# Reading a nanobody interface, step by step

The target, a sensor histidine kinase from Actinomycetes (possibly just one domain of it): LRAPADALEPWPPERFEIAVDDLLDAHRSLGGTVELTRSGTPVTLSGEQANALQRALQEALSNARRHAPGAPVTATLAWHDDRVQLSVRNPLASARPAGAPGGGYGLIGMRERFESLPRGGSATVQDADGWFTLRAEAGLR

The starting nanobody: QVQLQESGGGLVQAGGSLRLSCAASGNIRSLYVMGWYRQAPGKEREFVAAIIGDTRTVYADSVKGRFTISRDNAKNTVYLQMNSLKPEDTAVYYCASFFDPYWGQGTQVTVSS

Computed backbone of the complex, before any changes:
Amino acid sequence: LRAPADALEPWPPERFEIAVDDLLDAHRSLGGTVELTRSGTPVTLSGEQANALQRALQEALSNARRHAPGAPVTATLAWHDDRVQLSVRNPLASARPAGAPGGGYGLIGMRERFESLPRGGSATVQDADGWFTLRAEAGLR
Amino acid sequence: QVQLQESGGGLVQAGGSLRLSCAASGNIRSLYVMGWYRQAPGKEREFVAAIIGDTRTVYADSVKGRFTISRDNAKNTVYLQMNSLKPEDTAVYYCASFFDPYWGQGTQVTVSS
């Protein structure tokens, strides 16, 4: 059977869950700690949506290892009727060099990637009150 | 919202022990990952220990074998048992909740020679 005429290769929820678990396992194999909570019922994502979320999680975990080594990372993946939201947070444990939140250019590309998704999206990074938080969302409808 | 109140700090001689307490308010999800950080004078805040759920624990290398984190869910309280204390452990100790991010006010621990 062919994919729909729009021709984006979809990711079934099982494939996306494996990709998420692989990123968590990679973080742990490098000595990191991460706890992810999930809520809602996962649905099939477009390839663009799945890639954007996967890369956001990967970048957030990589940033946590560089900027807060040893500290637990906490993440939430929440599925709603009209969107899916990823939140990744770590406490700030060491001085950061002066500069833009999140360490520069990767955030700009991430924000643009989410905003260009067919059903919209957003990505923000906040460095406030001793916490670093990435929030990303992809619209589903 | 999460609220955290530390207690149990004080002055202790090297080799001694203290138990810190962190009374927490919040729902089960908000309190699922709790931990302790410390900040010594002139230094950045550093991770000490965390407890994930009821029994999973992680420790900074500098405190492994000497410190034990635990929790009592009936009291919504997280503990840090600190044994074999060293002057290098002198710091303000902060309780933290990770999912609904919040820092406690801190409790001073001073370890004298």
């Amino acid at each position: 059977l062919r994919a729909p005429a729009d021709a984006l290769e979809p990711w079934p929820p099982e494939r996306f869950e494996i990709a998420v678990d692989d990123l968590l396992d990679a973080h742990r194999s490098l000595g990191g700690t991460v706890e992810l909570t999930r809520s809602g019922t996962p649905v099939t994502l477009s390839g663009e949506q799945a890639n954007a979320l996967q890369r956001a999680l990967q970048e957030a975990l990589s940033n946590a290892r560089r900027h807060a080594p040893g500290a637990p990372v906490t993440a939430t993946l929440a599925w709603h009727d009209d969107r899916v939201q990823l939140s990744v947070r770590n406490p700030l444990a060491s001085a950061r060099p002066a500069g833009a939140p999140g360490g520069g250019y990767g955030l700009i590309g991430m924000r643009e990637r989410f905003e260009s998704l067919p059903r919209g999206g957003s990505a923000t990074v906040q460095d406030a009150d001793g916490w670093f938080t990435l929030r990303a969302e992809a619209g589903l409808r | 919202q999460v609220q955290l109140q530390e207690s149990g700090g004080g002055l202790v001689q090297a080799g001694g022990s203290l138990r810190l307490s962190c009374a927490a308010s919040g729902n089960i999800r908000s309190l699922y990952v709790m931990g302790w950080y410390r900040q010594a004078p002139g230094k950045e805040r550093e991770f000490v220990a965390a407890i994930i759920g009821d029994t999973r624990t992680v420790y900074a290398d500098s405190v492994k074998g000497r410190f034990t984190i635990s929790r009592d869910n009936a009291k919504n309280t997280v503990y840090l048992q600190m044994n074999s204390l060293k002057p290098e452990d002198t710091a303000v100790y902060y309780c933290a909740s990770f999912f609904d991010p919040y820092w406690g006010q801190g409790t001073q621990v001073t370890v004298s020679s």

Residues are numbered sequentially along each chain, not by an antibody scheme. The site on the target combines strand residues, including Thr33, Glu35, Thr74, Arg89, Pro91 and Trp131, with loop residues such as Gly70, Ala71, Pro72 and Asp129.

Every structure and effect described here is a computed prediction, plausible but untested. Each step mutates the best nanobody so far, the incumbent, and is compared with it.

## 1. Val58→Ile and Phe98→Leu

In CDR2, Val58 grazes target Thr33 and Pro72. In CDR3, Phe98 rests against target Pro72, Pro91 and Trp131, and its backbone hydrogen-bonds to Thr74. With both mutations, is predicted binding stronger or weaker?

Weaker. Ile58 settles against target Thr33, while Leu98 keeps the old contacts and also leans on Thr74. Losing the aromatic ring may matter, but the two mutations cannot be separated.

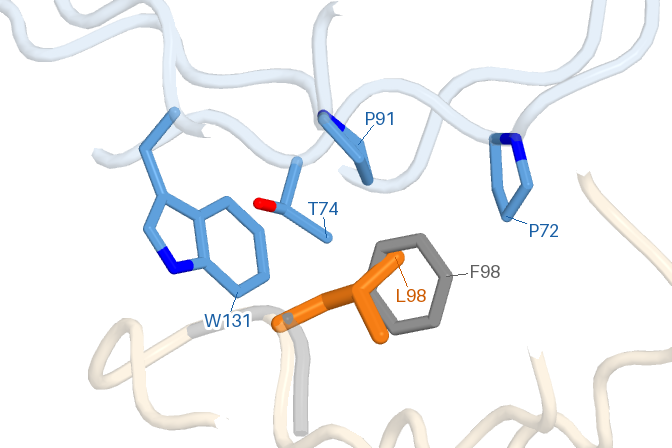
Phe98→Leu beside target Pro72, Thr74, Pro91 and Trp131, with the old side chain gray, the new one orange and target residues blue. Each close-up shows one of several predicted models, with close polar atoms joined by dashes; the text counts only contacts that most of the models share.

## 2. Phe98→Val

Now the ring lying against target Pro72, Pro91 and Trp131 is replaced alone. Does valine improve or worsen modelled binding?

It worsens it greatly, and no reliable pose emerges. Valine is probably too short to span this nonpolar patch.

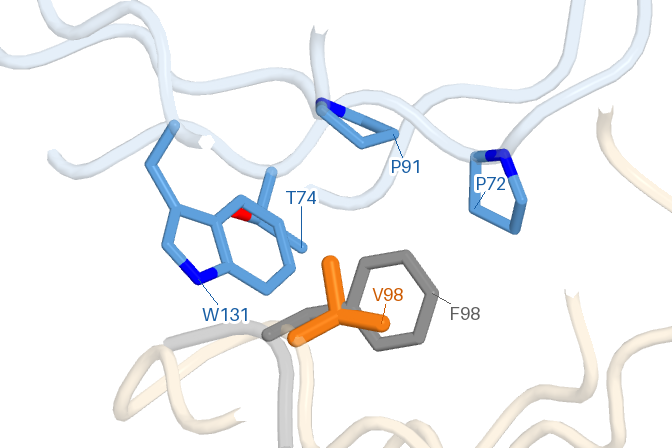
Phe98→Val with target Pro72, Thr74, Pro91 and Trp131.

## 3. Arg29→Glu

Arg29, in CDR1, only brushes target Thr37. With its charge reversed, does the nanobody gain or lose predicted affinity?

Neither, so the incumbent stays. Glu29 makes no lasting contact, which suggests a peripheral position.

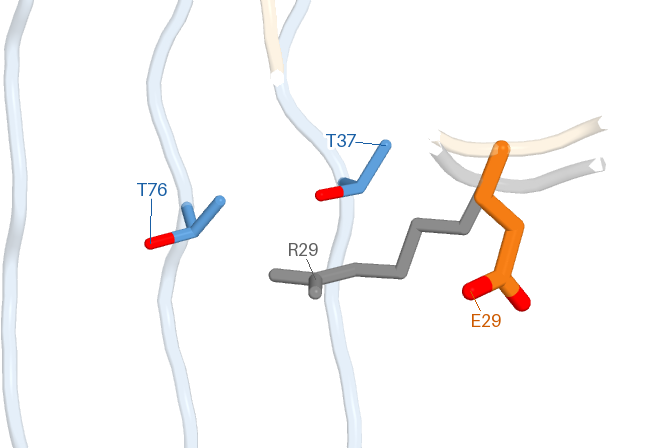
Arg29→Glu near target Thr37 and Thr76.

## 4. Ser97→Asn

Ser97, in CDR3, hardly reaches target Trp131. What does asparagine do to the computed strength of the complex?

It weakens it. Asn97 is just as remote, but its neighbor Ala96 loses contact with target Trp131. The larger side chain may shift the base of the loop.

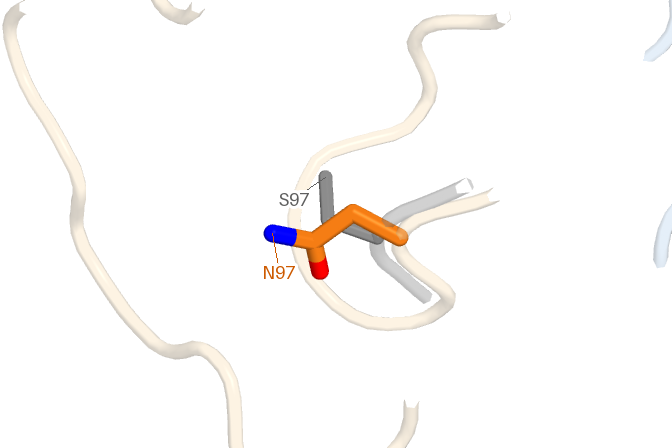
Ser97→Asn, with no target residue close enough to draw.

## 5. Val58→Phe

Val58 lies at the fringe of target Thr33 and Pro72. Is the phenylalanine variant predicted to bind more strongly or more weakly?

Much more weakly. Phe58 does press against target Thr33, as Ile58 did, so contact alone does not explain the drop. Extra bulk may sit poorly here.

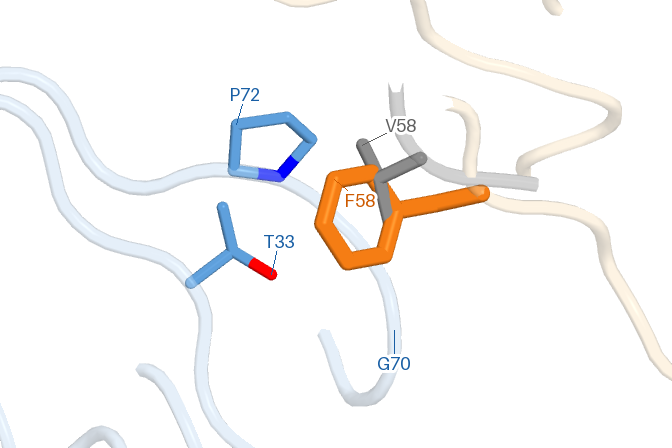
Val58→Phe with target Thr33, Gly70 and Pro72.

## 6. Arg56→Lys

Arg56, in CDR2, forms a salt bridge with target Glu35. Should we expect lysine to improve or worsen binding?

Neither; it looks neutral, and arginine stays. Lys56 forms the same bridge, so the two positive side chains appear interchangeable.

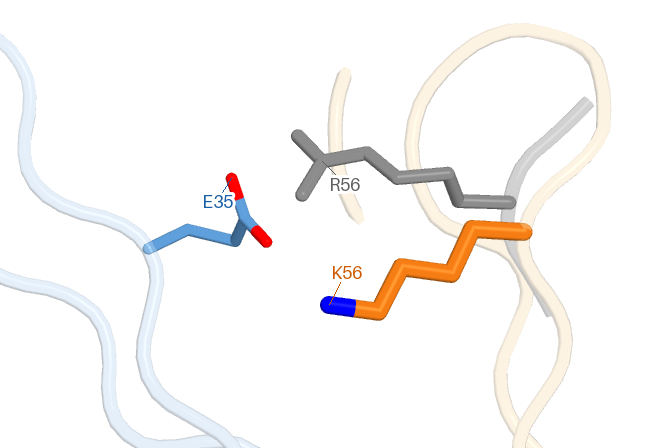
Arg56→Lys facing target Glu35.

## 7. Val33→His

Val33, in CDR1, nestles against target Glu35, Pro72 and Thr74. Does histidine bring a gain or a loss in predicted affinity?

A large loss, with no dependable placement on the target. A larger, polar ring probably cannot fit where the compact valine sits.

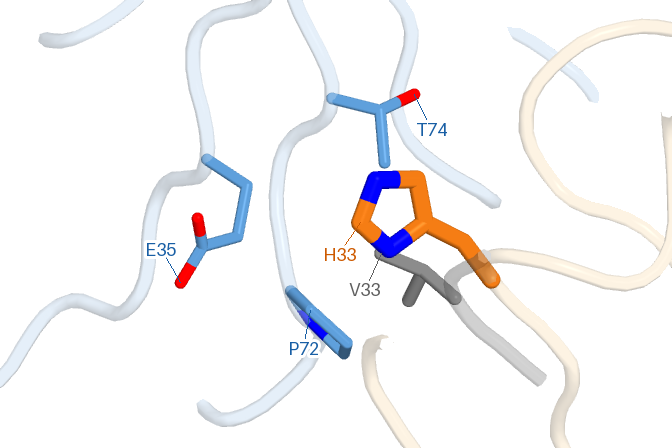
Val33→His among target Glu35, Pro72 and Thr74.

## 8. Pro101→Trp

Pro101, in CDR3, lies against target Arg89 and Trp131. How does tryptophan affect the modelled complex?

It weakens it sharply. Trp101 keeps both neighbors and adds a backbone hydrogen bond to target Trp131, but the nanobody's Phe99 loses its backbone bond to target Arg89. Proline's rigidity may hold the loop in position for that bond.

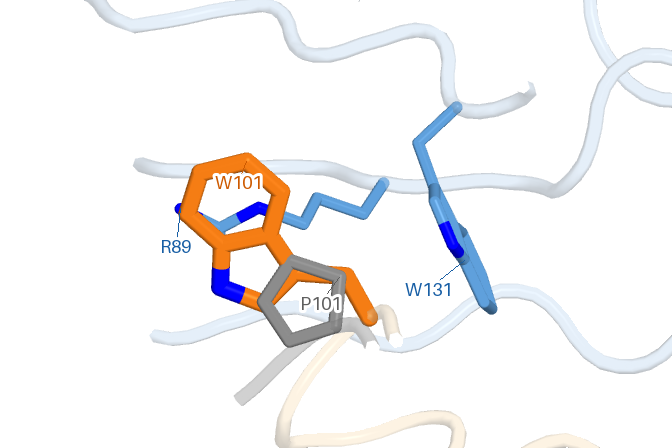
Pro101→Trp beside target Arg89 and Trp131.

## 9. Ile52→His and Ser97→Ile

Ile52, in CDR2, leans on target Glu35, while Ser97 skims target Trp131. Does this pair make predicted binding stronger or weaker?

Far weaker, and the model finds no convincing pose. Histidine could disturb the packing at 52, or isoleucine could crowd the loop at 97; either or both may be responsible.

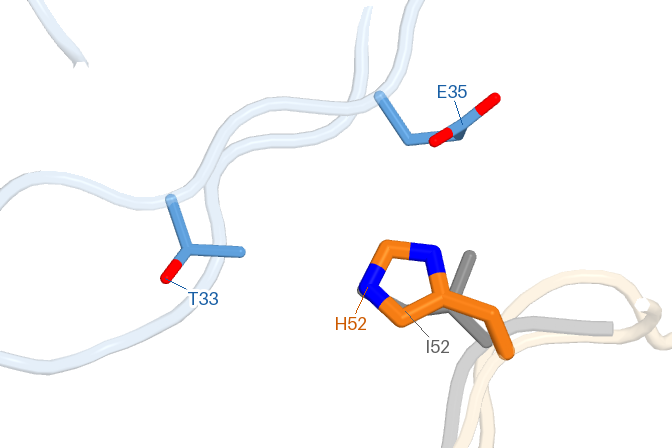
Ile52→His near target Thr33 and Glu35, with the variant laid onto the earlier design's pose.

## 10. Tyr102→Trp

Tyr102, in CDR3, makes only glancing contact with target Trp131. Does a larger ring improve or worsen computed binding?

Neither, and the incumbent stands. Trp102 is equally marginal, so its added surface apparently goes unused.

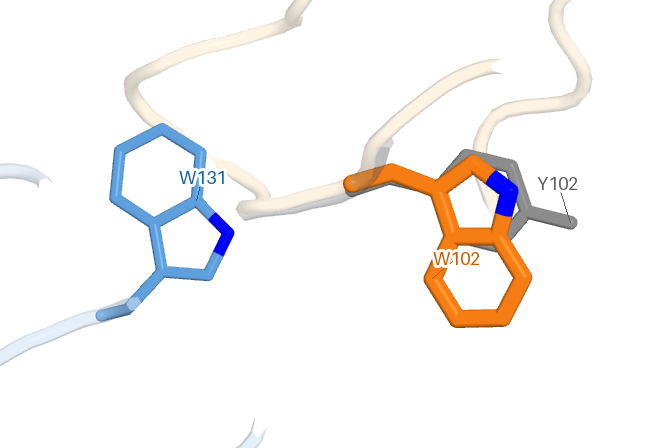
Tyr102→Trp near target Trp131.

## 11. Pro101→Phe

Consider again the proline beside target Arg89 and Trp131. Is the phenylalanine variant expected to gain or lose affinity?

It loses affinity, though less than the tryptophan variant. Phe101 touches the same residues, and again the nanobody's Phe99 loses its backbone bond to target Arg89. That repetition supports a role for proline in shaping the loop.

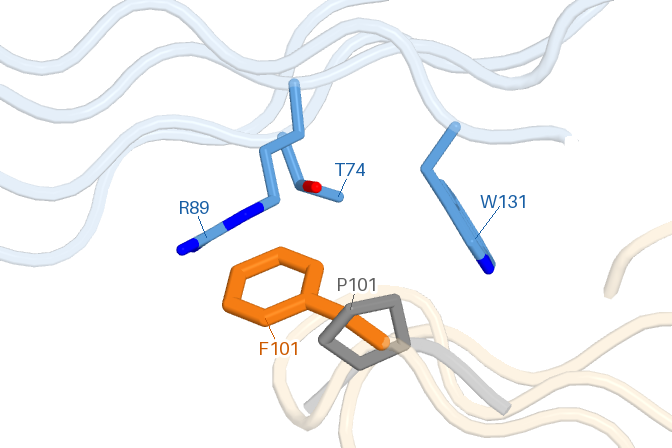
Pro101→Phe with target Thr74, Arg89 and Trp131.

## 12. Tyr102→Lys

Here the tyrosine that skims target Trp131 gives way to a flexible, charged side chain. What happens to the predicted strength of the complex?

It rises, and this variant becomes the incumbent. Lys102 still scarcely meets target Trp131, so the contacts do not explain the gain.

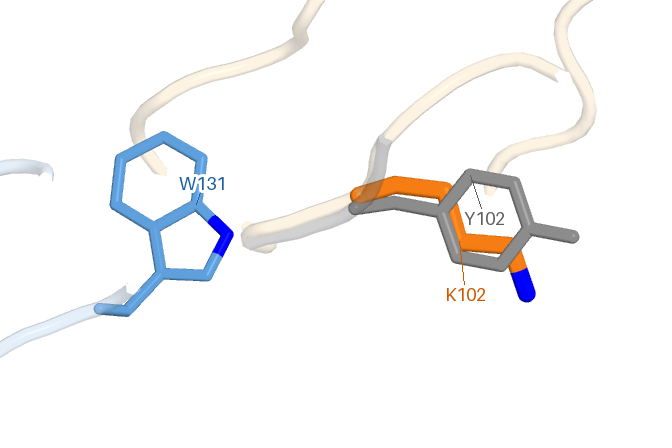
Tyr102→Lys near target Trp131.

## 13. Phe98→Trp

In the incumbent, Phe98 contacts target Pro72, Thr74, Pro91 and Trp131, with a backbone hydrogen bond to Thr74. Is modelled binding stronger or weaker with tryptophan?

Stronger, and the mutation is carried forward. Trp98 covers the same patch and hydrogen-bonds to the backbone of target Pro72. Its own backbone now bonds to target Arg89 instead of Thr74, and the nanobody's Phe99 leaves target Glu35.

Indole offers a broad face and an NH donor, which phenylalanine lacks. A preference for a large aromatic ring would also fit the leucine and valine results.

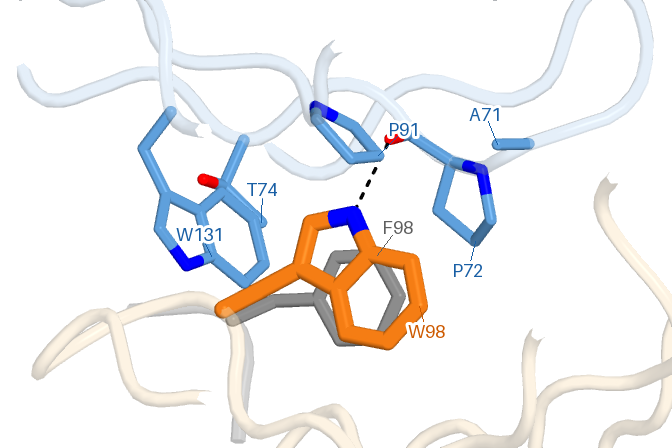
Phe98→Trp with target Ala71, Pro72, Thr74, Pro91 and Trp131.

## 14. Val33→Phe and Ala96→Phe

Val33 now sits against target Pro72 and Thr74, and Ala96, in CDR3, against target Trp131. Do two new rings improve or worsen predicted binding?

They worsen it severely, leaving no trustworthy pose. Crowding is a likely cause, consistent with histidine at 33, though neither mutation can be singled out.

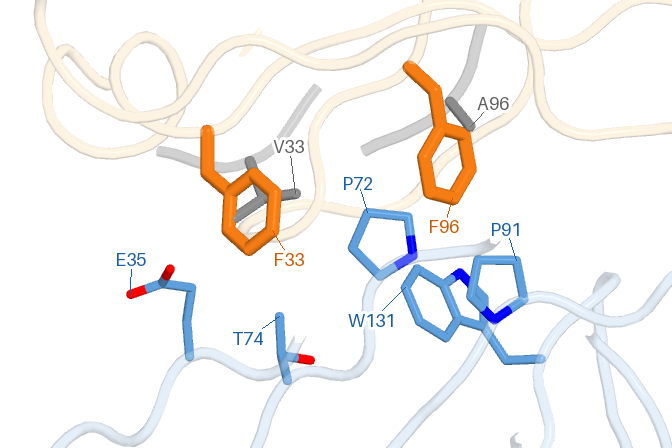
Val33→Phe and Ala96→Phe with target Glu35, Pro72, Thr74, Pro91 and Trp131.

## 15. Tyr32→Phe and Phe99→Ser

Tyr32, in CDR1, just brushes target Glu35. Phe99, in CDR3, rests on target Thr37 and Thr74, and its backbone bonds to Arg89. Does the double variant gain or lose computed affinity?

It gains affinity and becomes the incumbent. Phe32 lies against target Glu35, Ser99 gives up the ring's contacts but keeps the backbone bond, and the nanobody's Ile52 now reaches target Pro72. Removing bulk may let the loops settle closer, but the credit belongs to the pair.

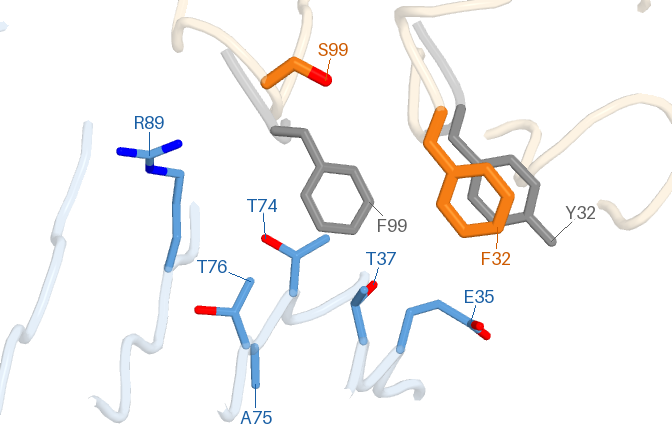
Phe99→Ser and Tyr32→Phe with target Glu35, Thr37, Thr74 and Arg89.

## 16. Arg56→Asn

Arg56 still forms its salt bridge with target Glu35. What does a shorter, uncharged side chain do to the predicted complex?

Nothing notable to its strength, so arginine stays. Asn56 hardly reaches target Glu35, and the nanobody's Phe32 loses its contact there too. The bridge seems dispensable, perhaps because water competes for these charges.

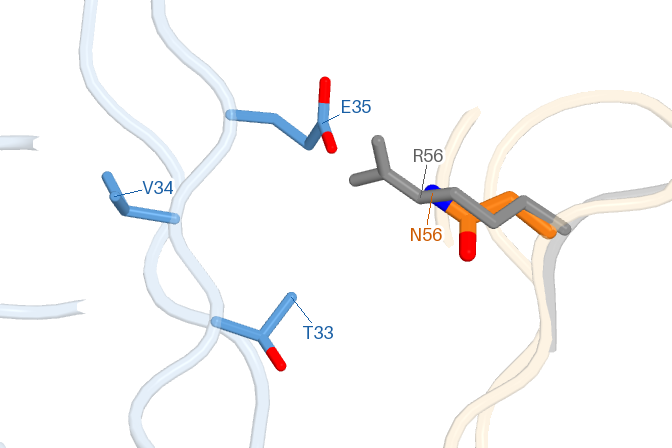
Arg56→Asn near target Thr33, Val34 and Glu35.

## 17. Val33→Thr and Arg56→Leu

Val33 touches target Pro72 and Thr74, while Arg56 pairs with target Glu35. With both replaced, is expected binding stronger or weaker?

Much weaker, with no settled pose. Threonine matches valine's size but brings a hydroxyl beside a nonpolar proline. Position 56 has tolerated change, so suspicion falls on 33, although leucine beside the target's charged Glu35 could also contribute.

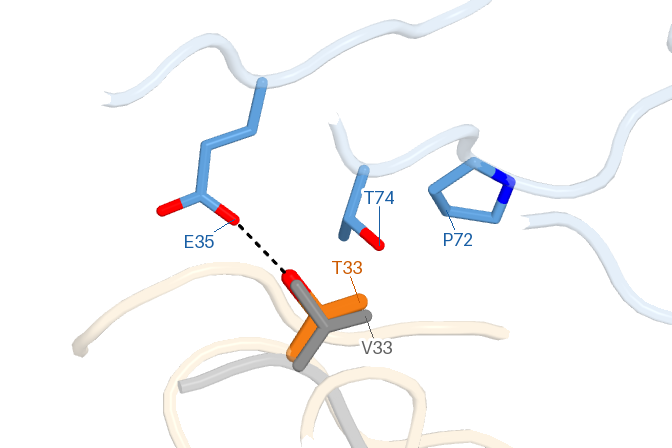
Val33→Thr with target Glu35, Pro72 and Thr74.

## The final design

The best design overall comes from step 15 and carries Tyr32→Phe, Phe98→Trp, Phe99→Ser and Tyr102→Lys. It is predicted to bind far better than the starting nanobody, with a confidently modelled interface.

Its sequence: QVQLQESGGGLVQAGGSLRLSCAASGNIRSLFVMGWYRQAPGKEREFVAAIIGDTRTVYADSVKGRFTISRDNAKNTVYLQMNSLKPEDTAVYYCASWSDPKWGQGTQVTVSS

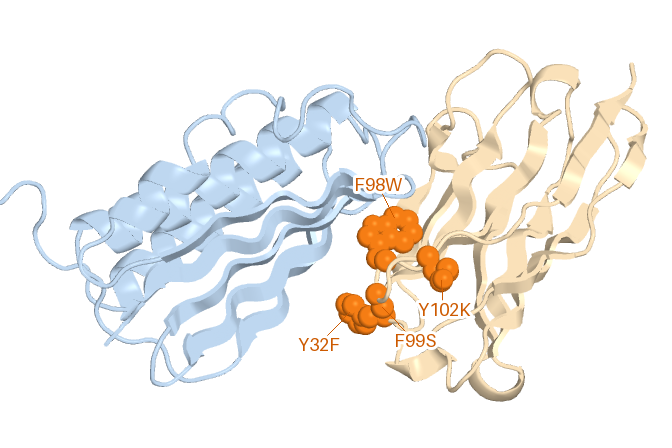
The whole final complex, with the target pale blue, the nanobody pale orange and the side chains that differ from the start as orange spheres.

## What this target wants

The predictions favor a large aromatic residue at nanobody position 98, best of all tryptophan, spanning target Pro72, Thr74, Pro91 and Trp131. They also favor backbone hydrogen bonds from CDR3 to target Arg89, apparently supported by Pro101.

Around this core, the favored design keeps compact nonpolar side chains at Val33, Ala50, Val58 and Ala96, along with Ile52 and a small Ser97. Its framework contributes too, though no step tests it: Tyr37 and Phe47 cover the target's Gly70–Pro72 loop and Pro91, Glu44 and Arg45 meet target Ala93, and Trp103 lies against target Trp131 and bonds to the backbone of Asp129.

Phe32 and Ser99 are favored as a pair, and Lys102 for reasons that remain unclear. Position 29 tolerates charge reversal, and position 56 does not appear to need its salt bridge.

The predictions argue against shrinking position 98, placing aromatic rings at 58 or 101, enlarging Ser97, or replacing Val33, although only the histidine at 33 is tested alone.